Antibody Fv design against a SnoaL-like domain protein

The target is a SnoaL-like domain protein from an unclassified Amycolatopsis.

Target sequence: METVAEQFNARINAHDLTGLGRLMSDDHRFVDTGGNVVAGKRACLAAWSEFFVAFPEYRNVVDSVTTEGSRISITGHSICPGHPALEGPARWTAVISADELVAEWHVQQG

Starting Fv, numbered sequentially along each chain: VH: QVQLQQSGAELVKPGASVKLSCKASGYTDEYVPTYWVKQRPGQGLEWIGEIFPEDGEANFNEKFKSKATLTVDKSSSTAYMQLSSLTSEDSAVYYCTRGAALSYWGQGTLVTVSA VL: DIQMTQSPASLSVSVGETVTITCRASENSVYGLAWYQQKQGKSPQLLVYANSRLADGVPSRFSGSGSGTQYSLKINSLQSEDFGSYYCQHKSYTQFTFGGGTKLEIK

Co-folded model of the target and the binder:
């Protein structure tokens, strides 16, 4: 059975904005590898929409998943042909709300 | 195909306000904002700000924050920009544009501020 | 604030030549760098986005390259319809900035 974090990553790989929105809490936050924060579900969906247009081949490959309380960490790597700056080892940390929605999606270079 | 139709040219006096419109037709991504861009005669492009159609929230270039007000009418797919306290420095062509990579541009609206 | 330096400001060249326009950004772009062409009296048109991806309908003689803070637009075998102004553009989540522009003129 997939965790909510794995379901969220699967929506990223599918470029599925509607599916992402269904998994986000209303106060959802995104934190990128540079530490920049996008706050709010609408703002995060807008950012993903623009990202999918810019990088239609982007996808995350999952190697392992670790759960610790309300935090789920995924390690793996990103693939984006022609864009080496977006590729390579990564860690994605999801903070899960009591309603089993993703309250935060944090990307770190691995 | 997305098309952006902007309102017609404006000739206005210093100190007045003007409201420009940008109507989108065709397929549009509801999460992608409408962007506004200024171009003075013979000069480059300046970003003014953006407005998100879903909730009407806007982000601005700080230079234009007191000059421009952005609104959107979701039911008509029309974005608006009001420019206030007009001076000769506001005489320019104003473009609306949409798309993550700014793929769709309106035809531009010429605003001329003349005493 | 994102600082954008685009060079050269103008360039006089002949049909058939190869042209390179450069853009330096003070920080990385979240969505990659974009390039626009604007012909006299017309709206800008997207040429390149995400550093190197050609927009639909753009001829293959145009190419974008670069990453980080240094970017280039290259036009191989210049055609008469390629004259006009060119702008690079950087975008973060909340701000975006155009380069100062390059006017490409017939020699």
């Amino acid at each position: 059975m997939e965790t909510v974090a794995e379901q969220f990553n699967a929506r990223i790989n599918a470029h599925d904005l509607t599916g992402l929105g269904r998994l986000m809490s209303d106060d959802h936050r995104f934190v990128d590898t540079g530490g920049n924060v996008v706050a709010g579900k609408r703002a995060c969906l807008a950012a993903w929409s623009e990202f999918f247009v810019a990088f239609p081949e982007y996808r995350n490959v999952v190697d392992s998943v670790t759960t610790e309380g309300s935090r789920i960490s995924i390690t793996g790597h990103s693939i984006c042909p022609g864009h080496p700056a977006l590729e390579g080892p990564a860690r994605w940390t999801a903070v899960i709300s009591a309603d089993e929605l993703v309250a935060e999606w944090h990307v770190q270079q691995g | 195909q997305v098309q952006l139709q902007q309102s017609g040219a404006e000739l206005v006096k210093p100190g007045a306000s003007v409201k420009l419109s940008c109507k989108a037709s065709g397929y549009t991504d509801e999460y992608v904002p409408t962007y506004w861009v200024k171009q003075r005669p013979g000069q480059g492009l300046e970003w003014i700000g953006e407005i998100f159609p879903e909730d009407g929230e806007a982000n601005f270039n700080e230079k234009f924050k007191s000059k421009a007000t952005l609104t959107v009418d979701k039911s008509s797919s029309t974005a608006y920009m009001q420019l206030s306290s007009l001076t000769s420095e506001d005489s320019a062509v104003y473009y609306c544009t949409r798309g993550a990579a700014l793929s769709y541009w309106g035809q531009g609206t010429l605003v001329t501020v003349s005493a | 604030d994102i600082q954008m330096t685009q060079s050269p400001a103008s360039l006089s060249v002949s049909v058939g030549e190869t042209v390179t326009i450069t853009c330096r950004a003070s920080e990385n772009s979240v969505y990659g760098l974009a390039w626009y062409q604007q012909k006299q009296g017309k709206s800008p048109q997207l040429l390149v986005y995400a550093n190197s991806r050609l927009a639909d309908g753009v001829p293959s003689r145009f190419s974008g390259s670069g990453s980080g803070t240094q970017y280039s637009l290259k036009i191989n075998s210049l055609q008469s319809e390629d004259f006009g102004s060119y702008y690079c553009q950087h975008k973060s989540y909340t701000q975006f900035t155009f380069g100062g522009g390059t006017k490409l003129e017939i020699k």

All structures and binding effects described here are computed predictions, not laboratory measurements.

1. Do heavy-chain E54Y and light-chain Y93W sacrifice binding strength? Yes, predicted strength falls sharply. In CDR-L3, Tyr93 hydrogen-bonds to target Asp32 and lies against Asn36, Val38 and Ala47. Tryptophan reaches target Phe30 and Phe51 but loses that bond and the Asn36 contact. In CDR-H2, Tyr54 bonds to the backbone of target Arg42 but removes a negative charge beside it. Either loss may outweigh the new contacts.

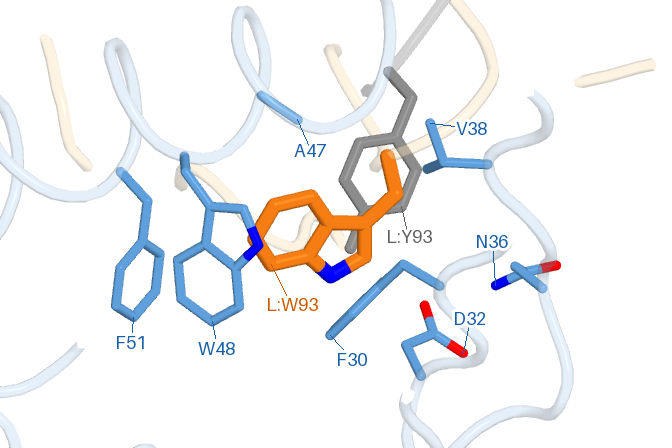
Light-chain Y93W near target Phe30, Asp32, Asn36 and Phe51, with the old side chain gray, the new one orange and target residues blue. These views use one predicted model apiece and draw its polar contacts as dashes; the description keeps to bonds found in a majority of the models.

2. How would you describe the impact of heavy-chain A100T and light-chain Y31H on binding? Strongly negative, most likely. In the parent sequence, Ala100 of CDR-H3 touches target Glu50 and Val53, while Tyr31 of CDR-L1 rests on Glu50 and Phe51 of the same helix. The variant has no reliable modelled position on the target. Branched threonine might crowd the helix, or the smaller histidine might cover it poorly.

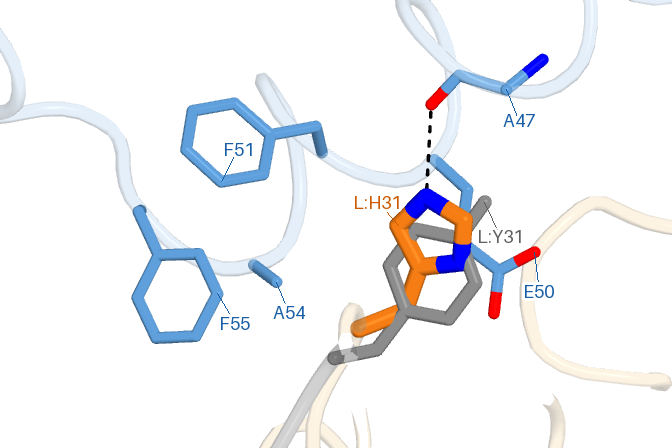
Light-chain Y31H beside target Glu50 and Phe51.

3. Is heavy-chain F52Y with light-chain Y31H expected to be affinity-enhancing or affinity-reducing? It is expected to be greatly reducing. Phe52 of CDR-H2 lies against target Arg42 and Ala46, and tyrosine adds a hydroxyl to that ring. Again the placement is too uncertain to read new contacts. The repeated Y31H comes under suspicion, though it is never tested alone.

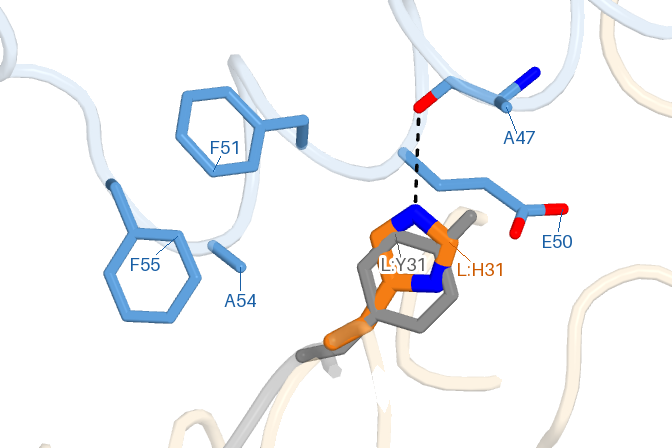
Light-chain Y31H with target Ala47, Glu50 and Phe51.

4. How would heavy-chain E30P and light-chain N51D change the interaction with the target? They are predicted to strengthen it. In CDR-L2, Asn51 only grazes the target's loop residue His83, whereas aspartate settles against it and forms a hydrogen bond. Heavy-chain position 30 makes no stable contact before or after, although proline might stiffen CDR-H1. Either could contribute, and both enter the parent sequence.

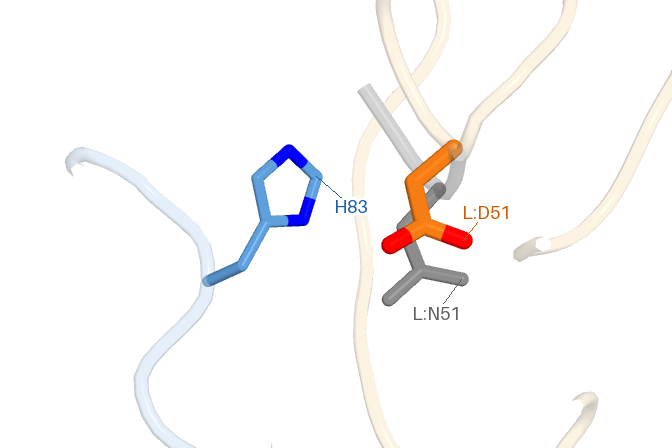
Light-chain N51D next to target His83.

5. Do light-chain D51Y and R53M raise binding? They don't; predicted binding is much lower. Tyr51 gives up the bond to target His83. Arg53, also in CDR-L2, rests on target Pro56 in the parent sequence, but methionine merely brushes His83. Heavy-chain Tyr31 and Glu54 also lose touch with target Ala46 and Arg42, respectively. This loop region may prefer polar partners.

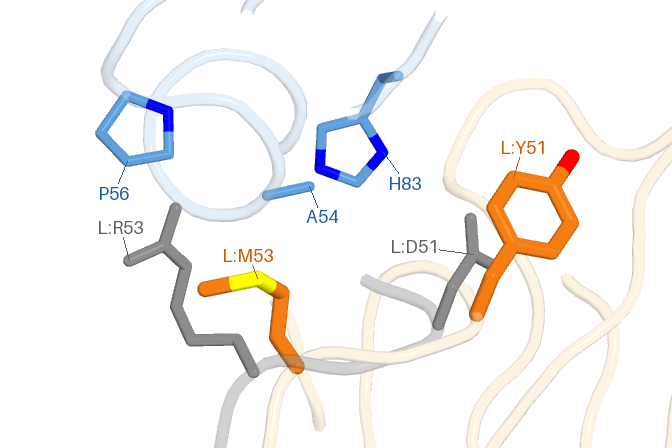
Light-chain R53M and D51Y near target Ala54, Pro56 and His83.

6. Is the variant with heavy-chain A100P and light-chain D51N predicted to bind less well than the parent sequence? No; better binding is predicted. Pro100 keeps alanine's contact with target Val53 but leaves Glu50. That glutamate loses its hydrogen bond to heavy-chain Tyr35 and packs against light-chain Lys91. Restoring Asn51 surrenders the His83 bond, so that bond appears dispensable. Proline may help by bracing CDR-H3 against the helix. Both substitutions are kept.

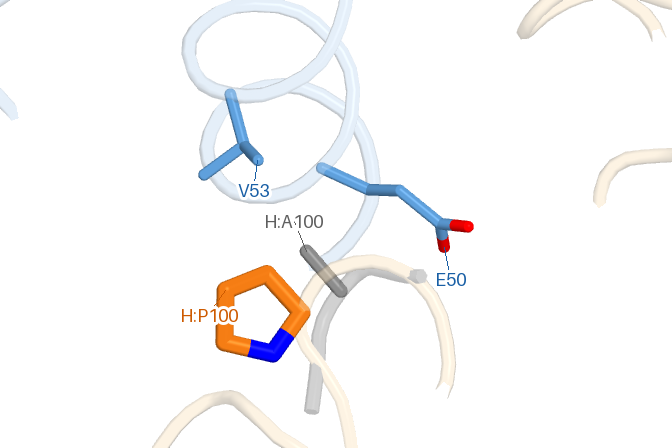
Heavy-chain A100P beside target Glu50 and Val53.

7. Do heavy-chain F52W and E54V cost binding strength? Yes, a great deal in the prediction. Trp52 still meets target Arg42 and Ala46, and Val54 still meets Arg42, though without glutamate's complementary charge. Heavy-chain Tyr35 regains its bond to target Glu50, but heavy-chain Tyr31 leaves Ala46 and light-chain Arg53 loses a salt bridge to target Glu57. The bulkier ring may shift the Fv.

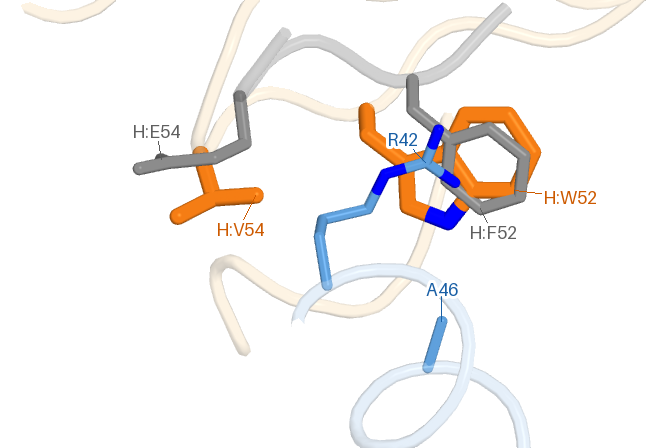
Heavy-chain F52W and E54V against target Arg42 and Ala46.

8. What impact would heavy-chain F52I and light-chain Y93R have on binding? A very negative one, most likely. Both aromatic rings go, one from target Arg42 and Ala46, the other from the strand surface around Asp32 and Val38. Arginine could in principle pair with Asp32, but no dependable binding arrangement emerges. Flat rings may suit these surfaces better than branched or flexible side chains.

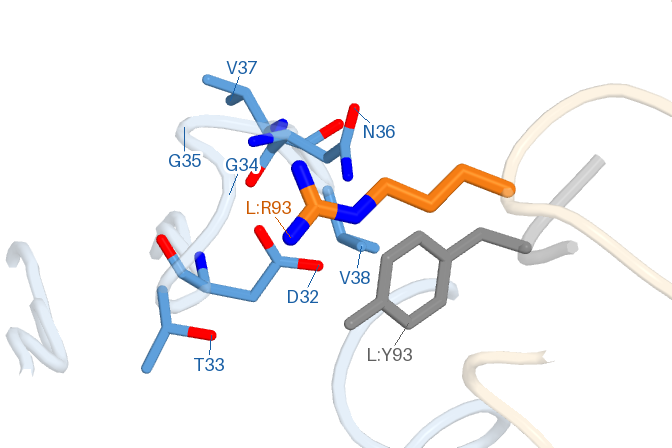
Light-chain Y93R, laid onto the earlier design's pose, near target Asp32, Asn36 and Val38.

9. Are light-chain Y31W and G32S expected to enhance or reduce affinity? They are expected to reduce it severely. Besides covering target Glu50 and Phe51, Tyr31 now hydrogen-bonds to the backbone of Ala47, while its neighbor Gly32 just skims target Phe55. The variant cannot be placed with confidence. Losing the hydroxyl or enlarging both residues could spoil the fit of CDR-L1.

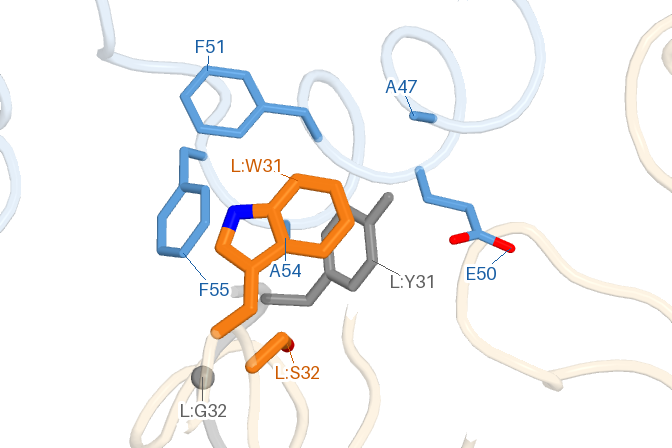
Light-chain Y31W and G32S near target Ala47, Glu50, Phe51 and Phe55.

10. How would heavy-chain F52Y and light-chain G32K alter the interaction? They would weaken it greatly, as modelled. Tyr52 keeps phenylalanine's contacts, and Lys32 reaches target Ala54 and Phe55. However, light-chain Tyr31 trades its Ala47 bond and Glu50 contact for a contact with Phe55, and light-chain Tyr93 leaves Ala47. A long side chain in place of glycine plausibly displaces these tyrosines.

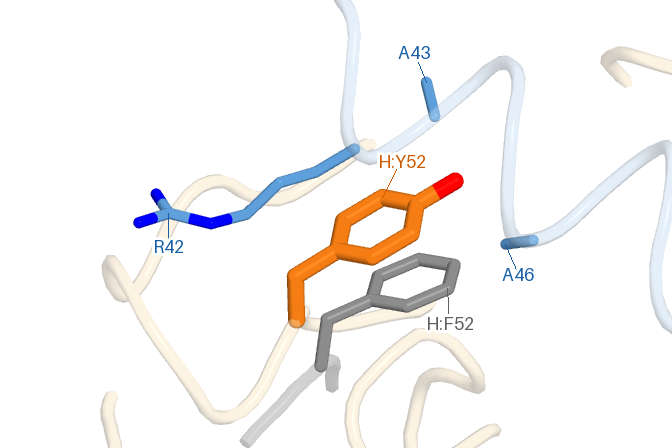
Heavy-chain F52Y beside target Arg42, Ala43 and Ala46.

11. Do heavy-chain F52S and light-chain A50S raise binding? They don't; they are predicted to lower it, though less drastically than the earlier losses. In CDR-L2, Ser50 gives up alanine's contact with target Phe55 but hydrogen-bonds to His83 and the Ala54 backbone. Ser52 no longer holds target Arg42 or Ala46. The new polar bonds apparently cannot repay the lost packing.

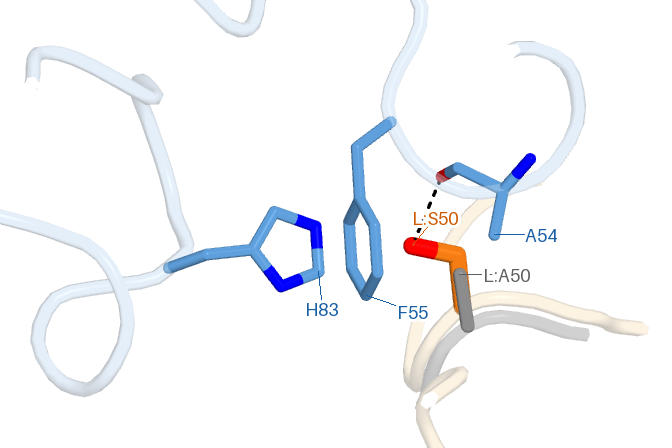
Light-chain A50S among target Ala54, Phe55 and His83.

12. Would one anticipate weaker predicted binding from heavy-chain E54D and D55E? Yes, far weaker binding is predicted. In the parent sequence both acids touch target Arg42, with Asp55 forming the salt bridge. After the swap both form salt bridges, and heavy-chain Tyr31 loses target Ala46. These contacts do not explain so large a drop.

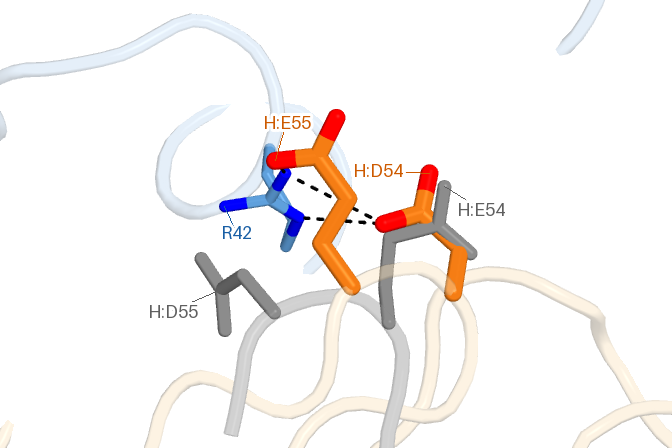
Heavy-chain D55E and E54D around target Arg42.

13. Do heavy-chain Y35G and light-chain Y31E sacrifice binding strength? Yes, the predicted sacrifice is large. Tyr35 of CDR-H1 has only a marginal contact with target Glu50, and glycine has no stable one. Light-chain Glu31 abandons the tyrosine's packing and backbone bond, and puts a negative charge close to Glu50. Repulsion probably contributes, despite a new bond from the backbone of heavy-chain Ala101 to that residue.

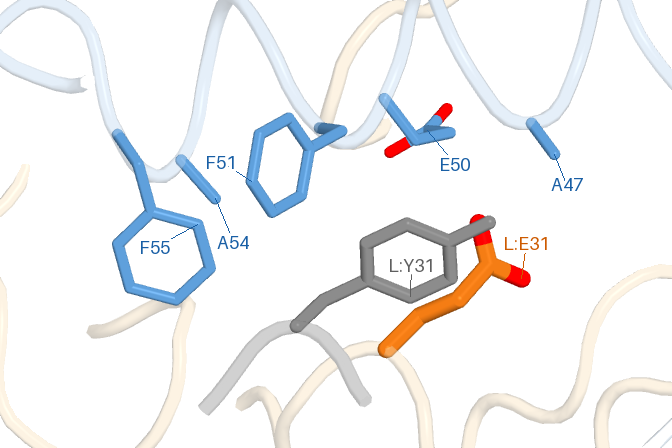
Light-chain Y31E near target Ala47, Glu50 and Phe51.

14. How would you describe the impact of light-chain Y49F and F96V on binding? Positive, most likely. Framework residue 49 lies on target Val53 and Ala54 with either ring, and this nonpolar patch may suit one without a hydroxyl. Position 96 in CDR-L3 has no lasting target contact in either form. The unchanged contacts leave the gain unexplained, and both substitutions join the parent sequence.

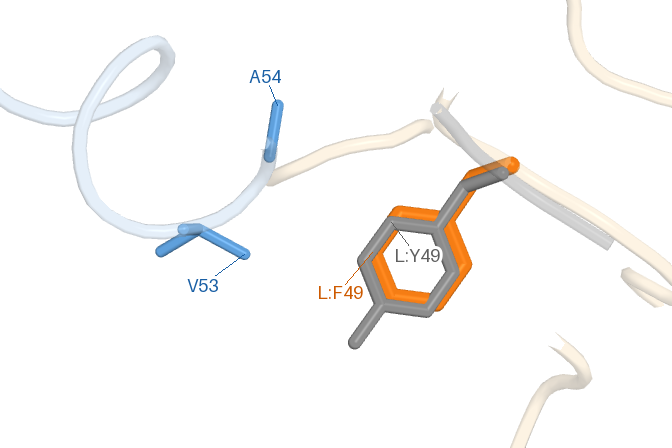
Light-chain Y49F against target Val53 and Ala54.

15. Are heavy-chain D55E and light-chain Y93W expected to enhance or reduce affinity? A large reduction is expected. Glu55 touches target Arg42 without aspartate's salt bridge, and heavy-chain Phe52 slips off that arginine. Trp93 bonds to target Asp32 this time and reaches Phe30, but again loses Asn36. The Asp32 bond is therefore not enough, and side-chain size may matter at both positions.

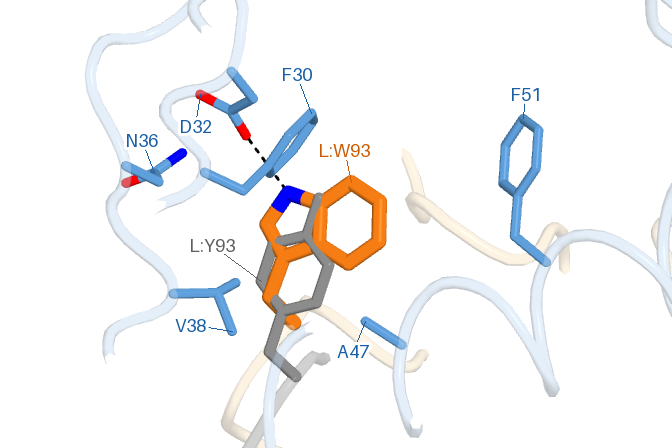
Light-chain Y93W near target Phe30, Asp32, Asn36 and Val38.

16. How would heavy-chain Y31W and F52W change the interaction? They are predicted to weaken it substantially. Trp31 in CDR-H1 keeps target Leu45 and Trp52 keeps Arg42, but both lose the Ala46 contact that the smaller rings make. Heavy-chain Glu54 also leaves Arg42. The larger rings seem unable to sit as closely around the helix.

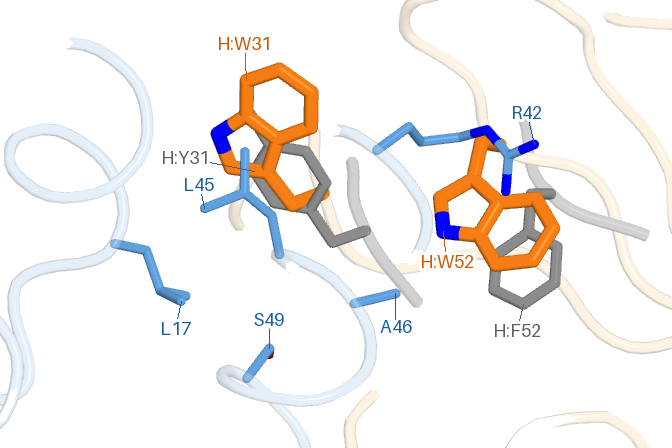
Heavy-chain Y31W and F52W near target Arg42, Leu45 and Ala46.

The best design is variant 14, which carries heavy-chain E30P and A100P and light-chain Y49F and F96V. It is predicted to bind far better than the starting Fv, with a confidently modelled interface.

Final sequence: VH: QVQLQQSGAELVKPGASVKLSCKASGYTDPYVPTYWVKQRPGQGLEWIGEIFPEDGEANFNEKFKSKATLTVDKSSSTAYMQLSSLTSEDSAVYYCTRGPALSYWGQGTLVTVSA VL: DIQMTQSPASLSVSVGETVTITCRASENSVYGLAWYQQKQGKSPQLLVFANSRLADGVPSRFSGSGSGTQYSLKINSLQSEDFGSYYCQHKSYTQVTFGGGTKLEIK

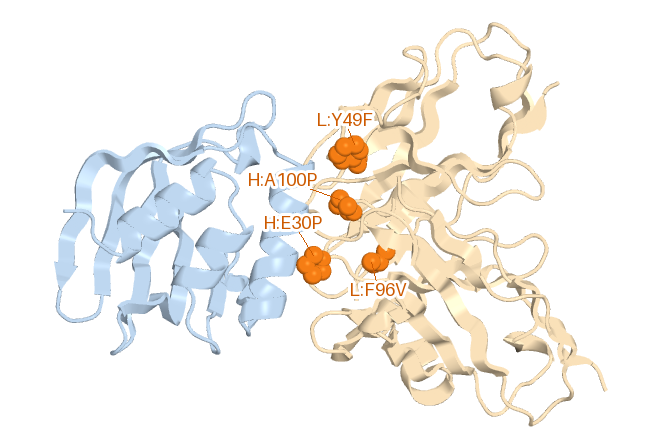
The final complex, with the target pale blue, the binder pale orange and side chains that differ from the start as orange spheres.

Substitutions always come in pairs here, so preferences at single positions are inferences. The predictions favor a binder that follows the target helix from Arg42 to Ala54. On the heavy chain, they favor Phe52 and the acids Glu54 and Asp55 around target Arg42, Tyr31 over Leu45 and Ala46, Asp29 bonding to Ser49, and a compact Pro100 against Val53. Proline is also favored at position 30, outside the contacts.

On the light chain, the predictions favor Tyr31 across target Ala47, Glu50 and Phe51, with a tiny Gly32 beside it, and Tyr93 reaching the strands at Asp32, Asn36 and Val38. Nonpolar Phe49 and Ala50 cover the patch at target Val53 and Ala54, while positive Lys91 and Arg53 pair with target Glu50 and Glu57.

The predictions argue against enlarging the interface rings to tryptophan, removing or resizing the acids beside target Arg42, placing an acid near target Glu50, and trading close packing for extra hydrogen bonds.